# Editing a nanobody against a bacterial DUF86 domain-containing protein

Target, a bacterial DUF86 domain-containing protein: MSPEVVKKKLESITNYLNDLLPYKKITFDEFMQKHYEIERILELLVTTASDIVFHMISDKGEPSPASYKAAFLRAGELKIISKKLSESLALSAGLRNILVHEYEELDYKIVHKSIPSAIKDFTAFIKKLS

Starting nanobody (numbered sequentially along the chain): QWQLVESGGGLVQAGGSLRLSCTASGFLSSFNRAGWYRQTAGNEREWVALIKRSGSTLYADSVKGRFTISRDNAKNTVYLQMNSLKPEDTAVYYCTAGRRSPSGPYEKYWGQGTPVTVSS

A model of the two together, with the target as the first chain:
């Protein structure tokens, strides 16, 4: 992955964060009105951030992790991101897995409550890697 | 291709009841979610109720205890039983259904709407 591709992916995460910001304090009923859009933003944040993390682990000569969750945890071990941030992003990878593979099992209240922490964590991710 | 057709709307006195129906042109069981939204003039569409394929239900706070969503997969129909109706329930009611297959895109469909008027 070239430096230009990484820069474009960081820019995409910034744009997804800007799209998510208006929903930071919405009520659950308002969330249910917009939940499809919010679910997609959350999925794109995790997928795009994990792509960058897979690249950075590979650049360090390390084996490719088997999952997005494992990639974020490994990024913390390798000090690409802080250990605290890696653990929080690993949780968001679990949510993305449900969104993509287990949509029937989605808990809307968990998704709604995740919005403030997603904004915080992906903002920290960009700041660390910019 | 995929169509959702609502019925059962009309004029009703406050305190009354209506049952809305939403019939799908295909297999309703192929959808992860079905639900109801409503819209008053000049406002955004608001969520009312949702039913998962599993049978789990969720309701907006403004309708809890008064409205019941249910599903009959054999008839490809979703119902909204509306009891203890209030003038503020006056709206156009829209049925929706959505699904996401493991490797497919998210699909969301809306009905044409059925108007409900609750007079005082």
């Amino acid at each position: 992955m070239s430096p230009e591709v990484v820069k474009k992916k960081l820019e995409s995460i910034t744009n997804y964060l800007n799209d998510l910001l208006p929903y930071k304090k919405i009520t659950f009923d308002e969330f249910m009105q917009k939940h499809y859009e919010i679910e997609r933003i959350l999925e794109l944040l995790v997928t795009t951030a994990s792509d960058i993390v897979f690249h950075m682990i590979s650049d360090k000569g390390e084996p490719s992790p088997a999952s997005y969750k494992a990639a974020f945890l490994r990024a913390g071990e390798l000090k690409i991101i802080s250990k605290k941030l890696s653990e929080s992003l690993a949780l968001s990878a679990g949510l993305r897995n449900i969104l993509v593979h287990e949509y029937e099992e989605l808990d809307y209240k968990i998704v709604h409550k995740s919005i403030p922490s997603a904004i915080k964590d992906f903002t920290a991710f960009i700041k660390k890697l910019s | 291709q995929w169509q959702l057709v609502e019925s059962g709307g009309g004029l009703v006195q406050a305190g009354g009841s209506l049952r809305l129906s939403c019939t799908a042109s295909g297999f309703l069981s192929s959808f992860n979610r079905a639900g109801w939204y409503r819209q008053t003039a000049g406002n955004e569409r608001e969520w009312v109720a949702l039913i998962k394929r599993s049978g789990s239900t969720l309701y907006a706070d403004s309708v809890k205890g008064r409205f019941t969503i249910s599903r009959d997969n054999a008839k490809n129909t979703v119902y909204l039983q509306m009891n203890s109706l209030k003038p503020e329930d006056t709206a156009v009611y829209y049925c929706t259904a959505g699904r996401r297959s493991p490797s497919g895109p998210y699909e969301k469909y809306w009905g044409q709407g059925t108007p409900v008027t609750v007079s005082s």

All structures and outcomes here come from computational prediction, with nothing measured in an assay.

## 1. Asn32Lys

Binder Asn32, in CDR1, rests against target Tyr103 and hydrogen-bonds to target Glu104. With lysine there, predicted binding is weaker, and the starting design remains the current lead. The variant cannot be placed reliably, so no contacts explain the loss.

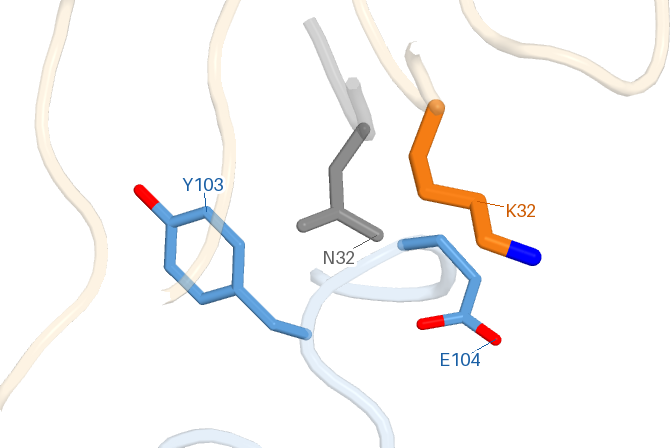
Asn32Lys near target Tyr103 and Glu104, with the old side chain gray, the new one orange and target residues blue. Dashes in these pictures mark polar contacts in a single prediction; the text counts only contacts that most of the models share.

## 2. Lys52Leu, Leu58Tyr and Lys108Arg

In the binder's CDR2, Lys52 hydrogen-bonds to the backbone of target Leu106, and both Lys52 and Leu58 contact target Tyr108. CDR3 Lys108 lies against target Tyr36. The variant is predicted to bind far more tightly and becomes the current lead.

Leu52 meets target Leu106 and Tyr108. Tyr58 contacts target Phe28 and Tyr108 and hydrogen-bonds to the latter's backbone. Arg108 keeps target Tyr36 and adds a salt bridge to target Glu37. Better nonpolar packing and new polar links probably help, though this variant cannot separate the edits.

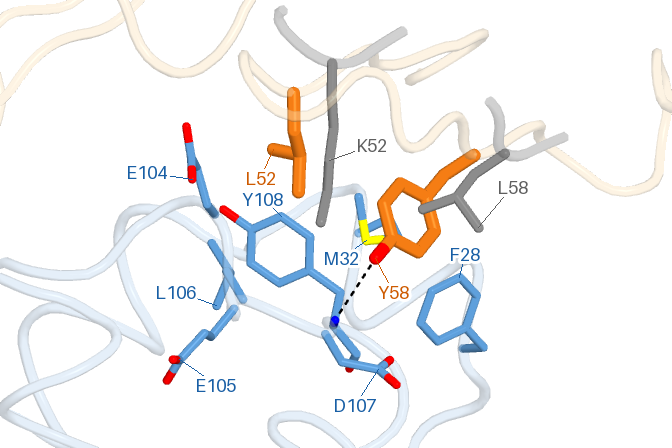
Leu58Tyr and Lys52Leu beside target Phe28, Leu106 and Tyr108.

## 3. Asn32Asp, Tyr58Asp and Arg108Phe

Binder Asn32 now only grazes target Tyr103, while Tyr58 engages target Phe28 and Tyr108, and Arg108 engages target Tyr36 and Glu37. These edits are predicted to destabilize the complex greatly and are dropped. No dependable pose emerges, but losing both the ring at 58 and the positive charge at 108 is a plausible cause.

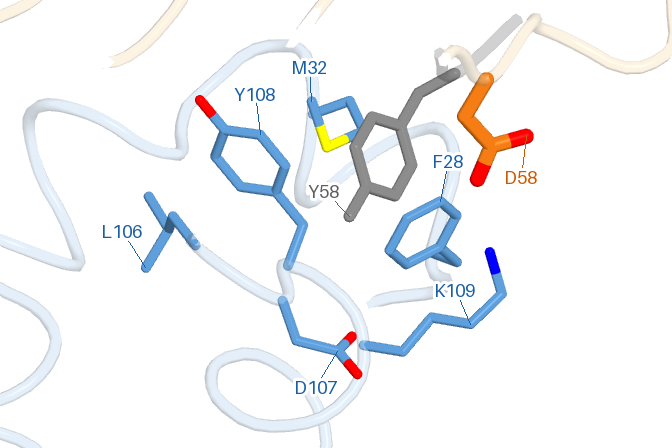
Tyr58Asp with target Phe28, Met32 and Tyr108.

## 4. Tyr58Phe and Tyr106Leu

Both binder tyrosines combine packing with a hydrogen bond: Tyr58 at target Phe28 and Tyr108, and CDR3 Tyr106 at target Tyr36 and Glu39. Predicted binding is much weaker, so the current lead stands.

Phe58 retains only target Tyr108, and Leu106 only target Tyr36. Both hydrogen bonds disappear, which suggests that at least one of the hydroxyls matters.

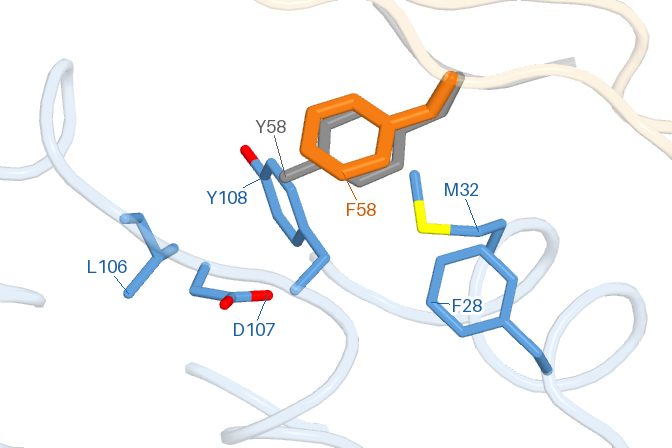
Tyr58Phe near target Phe28 and Tyr108.

## 5. Tyr58Leu, Gly98Ser and Pro105Tyr

Binder Tyr58 sits against target Phe28 and Tyr108, while CDR3 Gly98 and Pro105 brush target Tyr36 and Arg40, respectively. The variant is predicted to bind far more weakly and is set aside. Its pose is uncertain; lost tyrosine contacts or an altered CDR3 shape could be responsible.

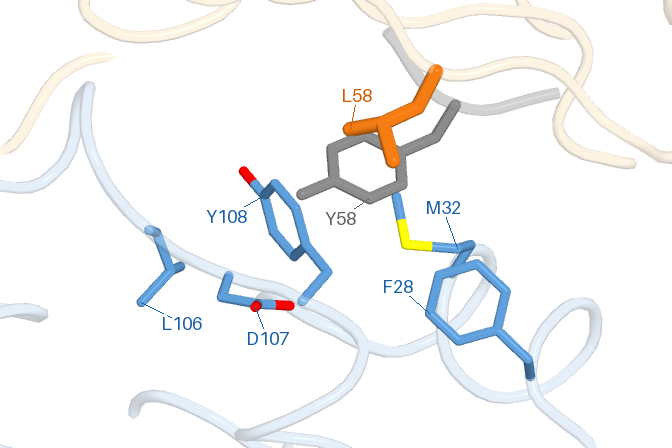
Tyr58Leu beside target Phe28, Met32 and Tyr108.

## 6. Asn32Lys

In the current lead, binder Asn32 skims target Tyr103 and lacks its original hydrogen bond to target Glu104. Predicted binding is stronger with lysine, and the edit is carried forward.

Lys32 reaches target Glu102 and Leu106 and hydrogen-bonds to the backbone of target Tyr103. The same edit hurt in variant 1, perhaps because asparagine then had a hydrogen bond to lose. An edit's value can depend on its surroundings.

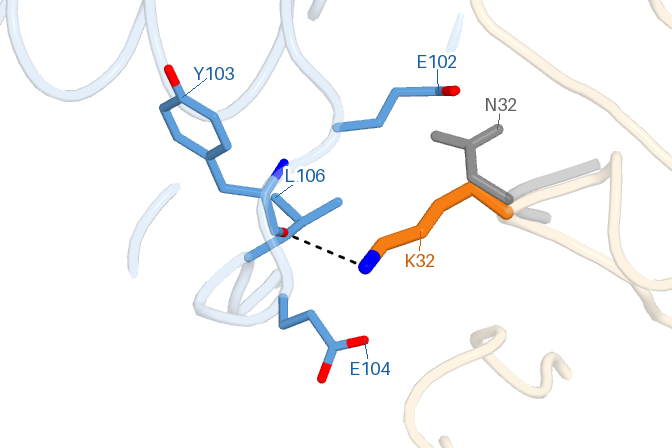
Asn32Lys among target Glu102, Tyr103, Glu104 and Leu106.

## 7. Tyr106Arg

Binder Tyr106 lies against target Tyr36, Glu39 and Arg40, with a hydrogen bond to Glu39. The edit is predicted to destabilize the complex and is not kept.

Arg106 forms salt bridges with target Glu39 and Glu43 but gives up the packing. Charged groups pay a price for shedding water, so the new pairs may not repay the loss of the ring.

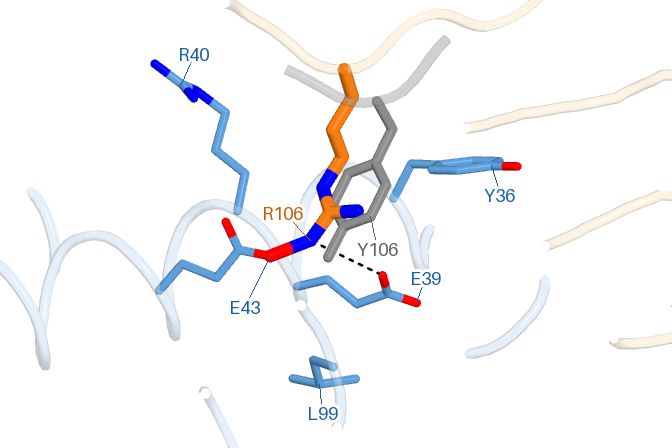
Tyr106Arg with target Tyr36, Glu39, Arg40 and Glu43.

## 8. Ser30Arg and Lys32Asp

In CDR1, Ser30 has no consistent target contact, while Lys32 engages target Glu102, Tyr103 and Leu106. This pair is predicted to bind more weakly, leaving the current lead in place.

Arg30 finds no partner, Asp32 contacts only target Tyr103, and binder Arg33 loses a salt bridge to target Glu102. Aspartate probably suits this acidic loop poorly, although its effect is not isolated.

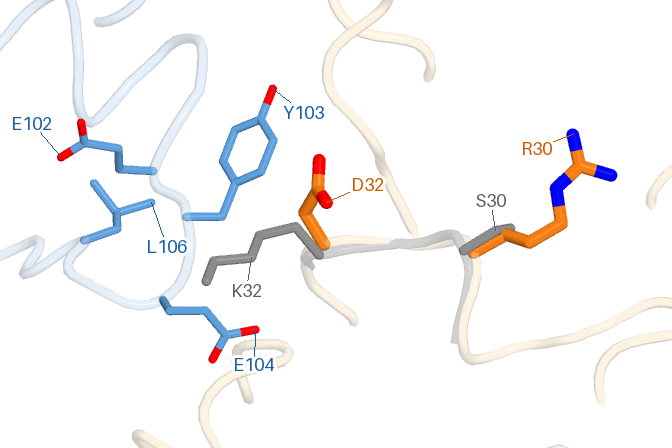
Lys32Asp and Ser30Arg, shown with target Glu102, Tyr103 and Glu104.

## 9. Tyr58Leu

Binder Tyr58 contacts target Phe28 and Tyr108 and hydrogen-bonds to the latter's backbone. With the starting leucine restored, predicted binding is far weaker, and tyrosine stays.

Leu58 keeps only the packing against target Tyr108, and framework Arg45 and Trp47 lose their backbone hydrogen bonds to target Gln33. This lone edit shows that Tyr58 matters in the model, possibly by seating the framework as well.

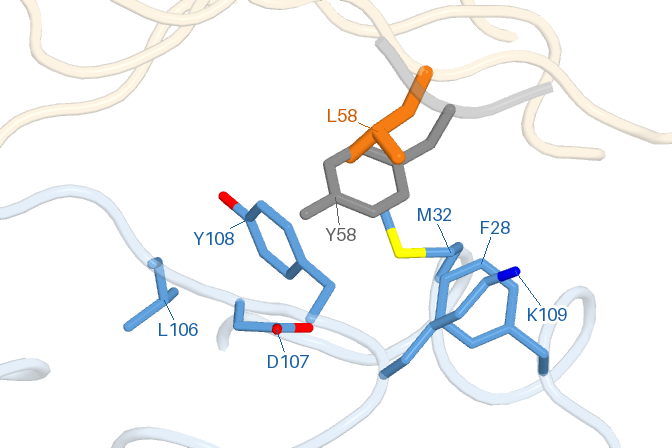
Tyr58Leu next to target Phe28 and Tyr108.

## 10. Ser30Asp and Arg99Trp

Binder Ser30 makes no lasting contact, and CDR3 Arg99 only brushes target Tyr36 and Glu102. Together the edits are predicted to stabilize the complex, and both enter the current lead.

Neither new residue consistently touches the target. Elsewhere, binder Arg33 gains a hydrogen bond to the backbone of target Leu99 and binder Pro105 settles against target Arg40, while binder Tyr106 loses target Glu39. The benefit may be indirect; the contacts do not clearly explain it.

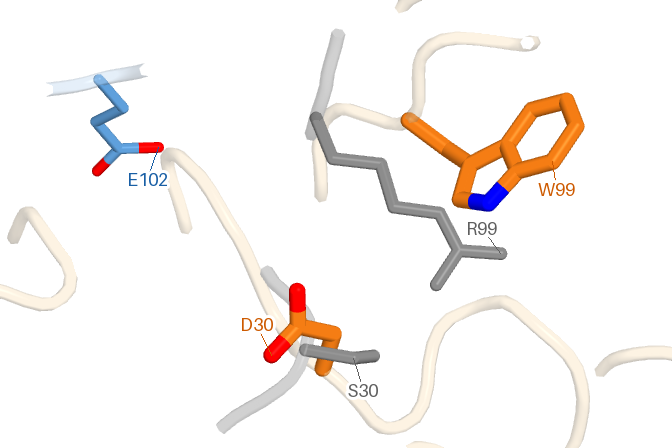
Arg99Trp and Ser30Asp, shown with target Glu102.

## 11. Arg33Met and Tyr58Phe

CDR1 Arg33 contacts target Tyr36, forms salt bridges with target Glu39 and Glu102, and hydrogen-bonds to target Leu99 and Tyr108. Binder Tyr58 now touches target Met32 as well as Phe28 and Tyr108. The variant is predicted to bind much more weakly and is discarded.

Met33 rests on target Tyr36 and Tyr103, and Phe58 on target Tyr108 alone. Both positions lose their polar links, and either could account for the drop.

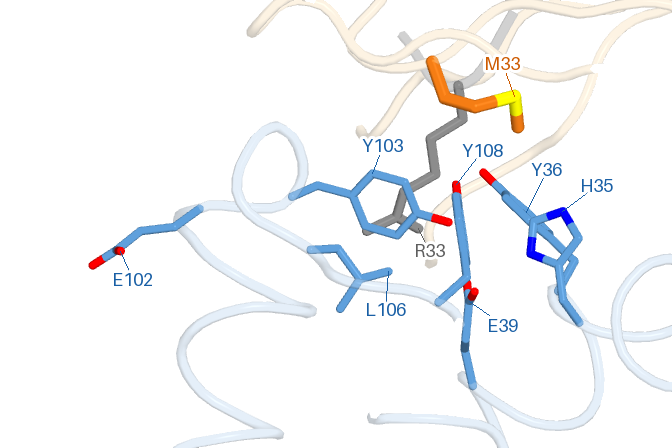
Arg33Met among target Tyr36, Glu39, Glu102 and Tyr103.

## 12. Tyr58Leu

The current lead's Tyr58 spans target Phe28, Met32 and Tyr108 and hydrogen-bonds to the target backbone. Leucine is predicted to destabilize the complex severely and is rejected. The pose is too uncertain to read, but the result agrees with variant 9.

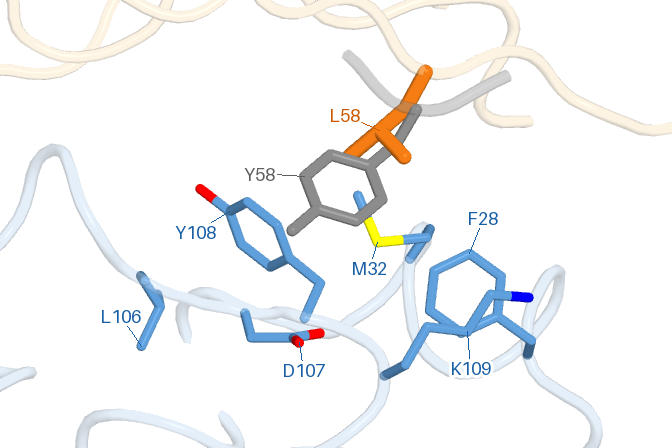
Tyr58Leu with target Phe28, Met32 and Tyr108.

## 13. Arg33Tyr and Tyr106Ile

Binder Arg33 links target Glu39, Leu99, Glu102 and Tyr108, and both it and binder Tyr106 touch target Tyr36. Predicted binding is essentially unchanged, and the current lead is retained.

Tyr33 lies against target His35, while Ile106 keeps target Tyr36 and adds a hydrogen bond to it through its own backbone. Binder Lys32 takes over the links to target Glu39 and Leu99, which may compensate for the missing arginine.

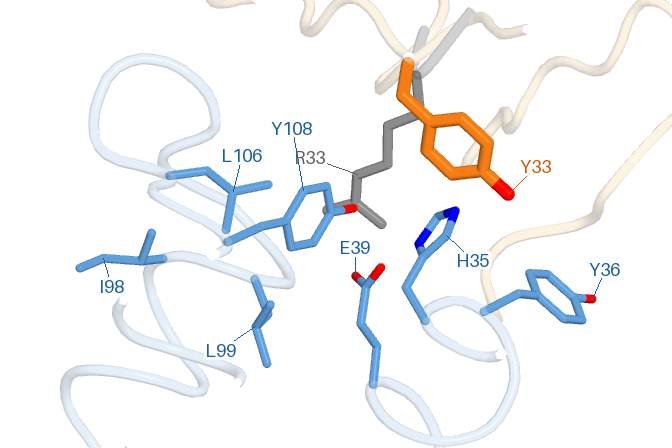
Arg33Tyr near target His35, Tyr36, Glu39 and Leu99.

## 14. Tyr58Val

This edit replaces the binder ring that meets target Phe28, Met32 and Tyr108. Predicted binding is far weaker, so Tyr58 remains.

Val58 touches only target Phe28, and framework Tyr37 and Arg45 lose hydrogen bonds to target Gln33. Valine appears too short to span the patch, and its side chain cannot hydrogen-bond.

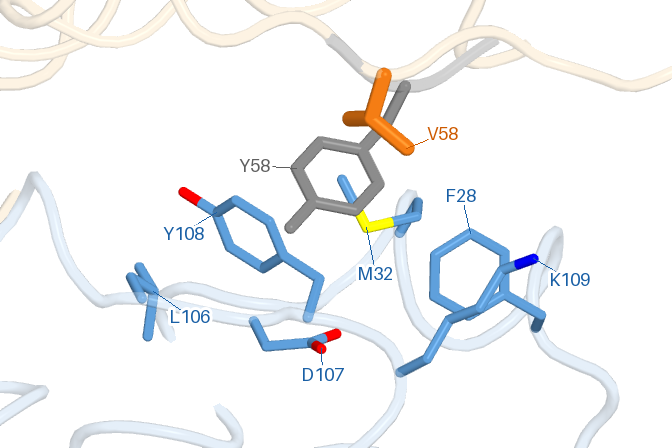
Tyr58Val beside target Phe28, Met32 and Tyr108.

## 15. Arg33Tyr and Arg108Leu

Both binder arginines contact target Tyr36; Arg33 also pairs with target Glu39 and Glu102, and Arg108 with target Glu37. The variant is predicted to bind far more weakly and is not adopted.

The nanobody shifts on the target, with Tyr33 against target His35 and Leu108 scarcely reaching target Tyr36. Since Arg33Tyr is tolerated in variant 13, losing Arg108 is the likelier cause, though neither edit is tested alone.

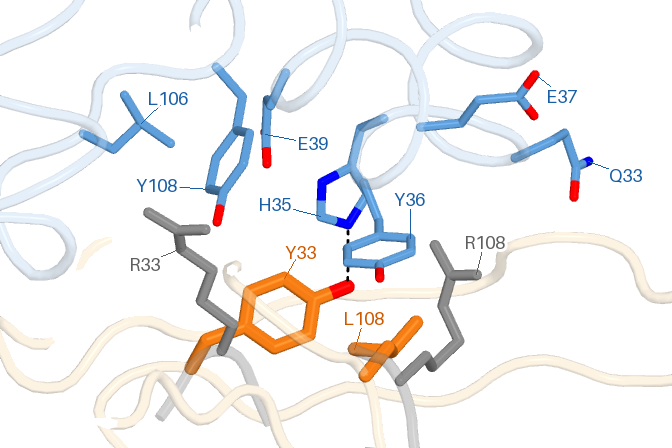
Arg33Tyr and Arg108Leu with target His35, Tyr36, Glu37 and Glu39.

## 16. Tyr58Leu and Trp99Arg

Binder Tyr58 covers target Phe28, Met32 and Tyr108, whereas Trp99 has no regular target partner. Reverting both is predicted to destabilize the complex greatly, and the current lead holds.

Leu58 retains only target Tyr108, and Arg99 grazes target Glu102. Tyr58Leu alone causes a large loss in variant 12, so this says little about position 99.

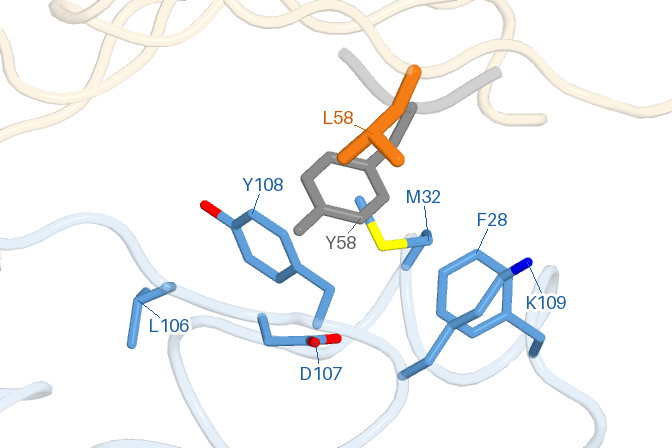
Tyr58Leu near target Phe28, Met32 and Tyr108.

## 17. Tyr58Leu and Gly98Ser

Binder Tyr58 engages target Phe28, Met32 and Tyr108, and the backbone of Gly98 hydrogen-bonds to target Tyr36. Predicted binding is much weaker, and neither edit is kept.

Leu58 contacts target Phe28, Glu105 and Tyr108, and Ser98 touches target Tyr36, but neither position keeps its hydrogen bond. Leucine's packing apparently cannot replace what tyrosine supplies, although serine may share the blame.

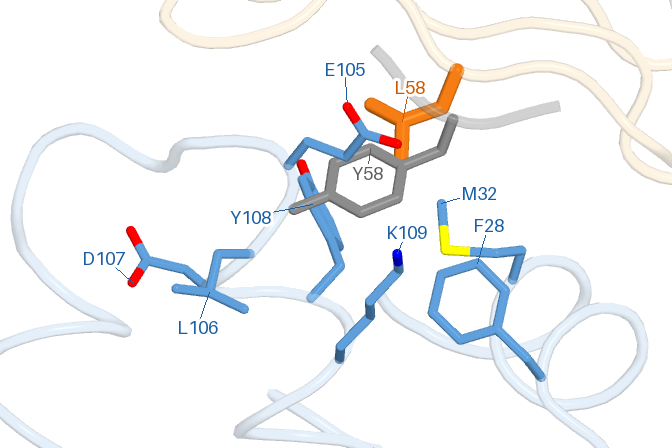
Tyr58Leu among target Phe28, Glu105 and Tyr108.

## The final design and what this target wants

The best design is variant 10, which is predicted to bind far more tightly than the start, with a confidently modelled interface. It carries Ser30Asp, Asn32Lys, Lys52Leu, Leu58Tyr, Arg99Trp and Lys108Arg.

Final sequence: QWQLVESGGGLVQAGGSLRLSCTASGFLSDFKRAGWYRQTAGNEREWVALILRSGSTYYADSVKGRFTISRDNAKNTVYLQMNSLKPEDTAVYYCTAGWRSPSGPYERYWGQGTPVTVSS

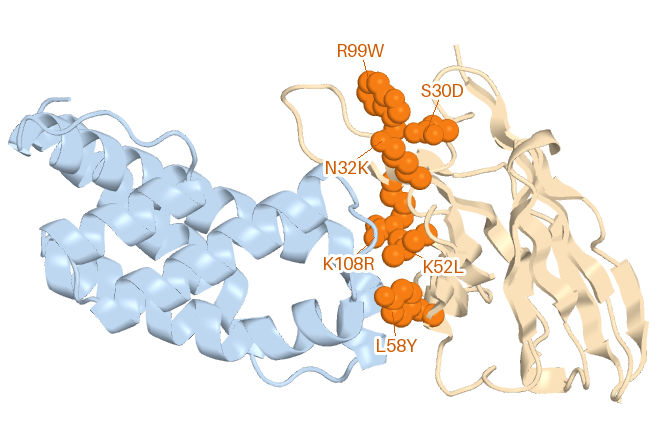
The final complex, with the target pale blue, the binder pale orange and side chains that differ from the start as orange spheres.

The predictions most clearly favor tyrosine at binder position 58, where it covers target Phe28, Met32 and Tyr108 and hydrogen-bonds to the target backbone. Binder Leu50 and Leu52 extend the nonpolar contact around target Tyr108, while framework Tyr37, Arg45 and Trp47 hold the region of target Met32 and Gln33.

Near the target's glutamates, the predictions favor long, positive side chains: binder Lys32 and Arg33 toward target Glu102 and Glu39, and probably Arg108 toward target Glu37. Lys32 helps only in the edited background, and Arg33 is replaceable in one combination. At binder position 106, packing against target Tyr36 appears preferable to extra salt bridges. Asp30 and Trp99 are favored as a pair, without a clear contact role.

The predictions argue against leucine or valine at binder position 58 and arginine at 106. On the less direct evidence of combined edits, they also disfavor phenylalanine or aspartate at 58, aspartate at 32 and nonpolar residues at 108.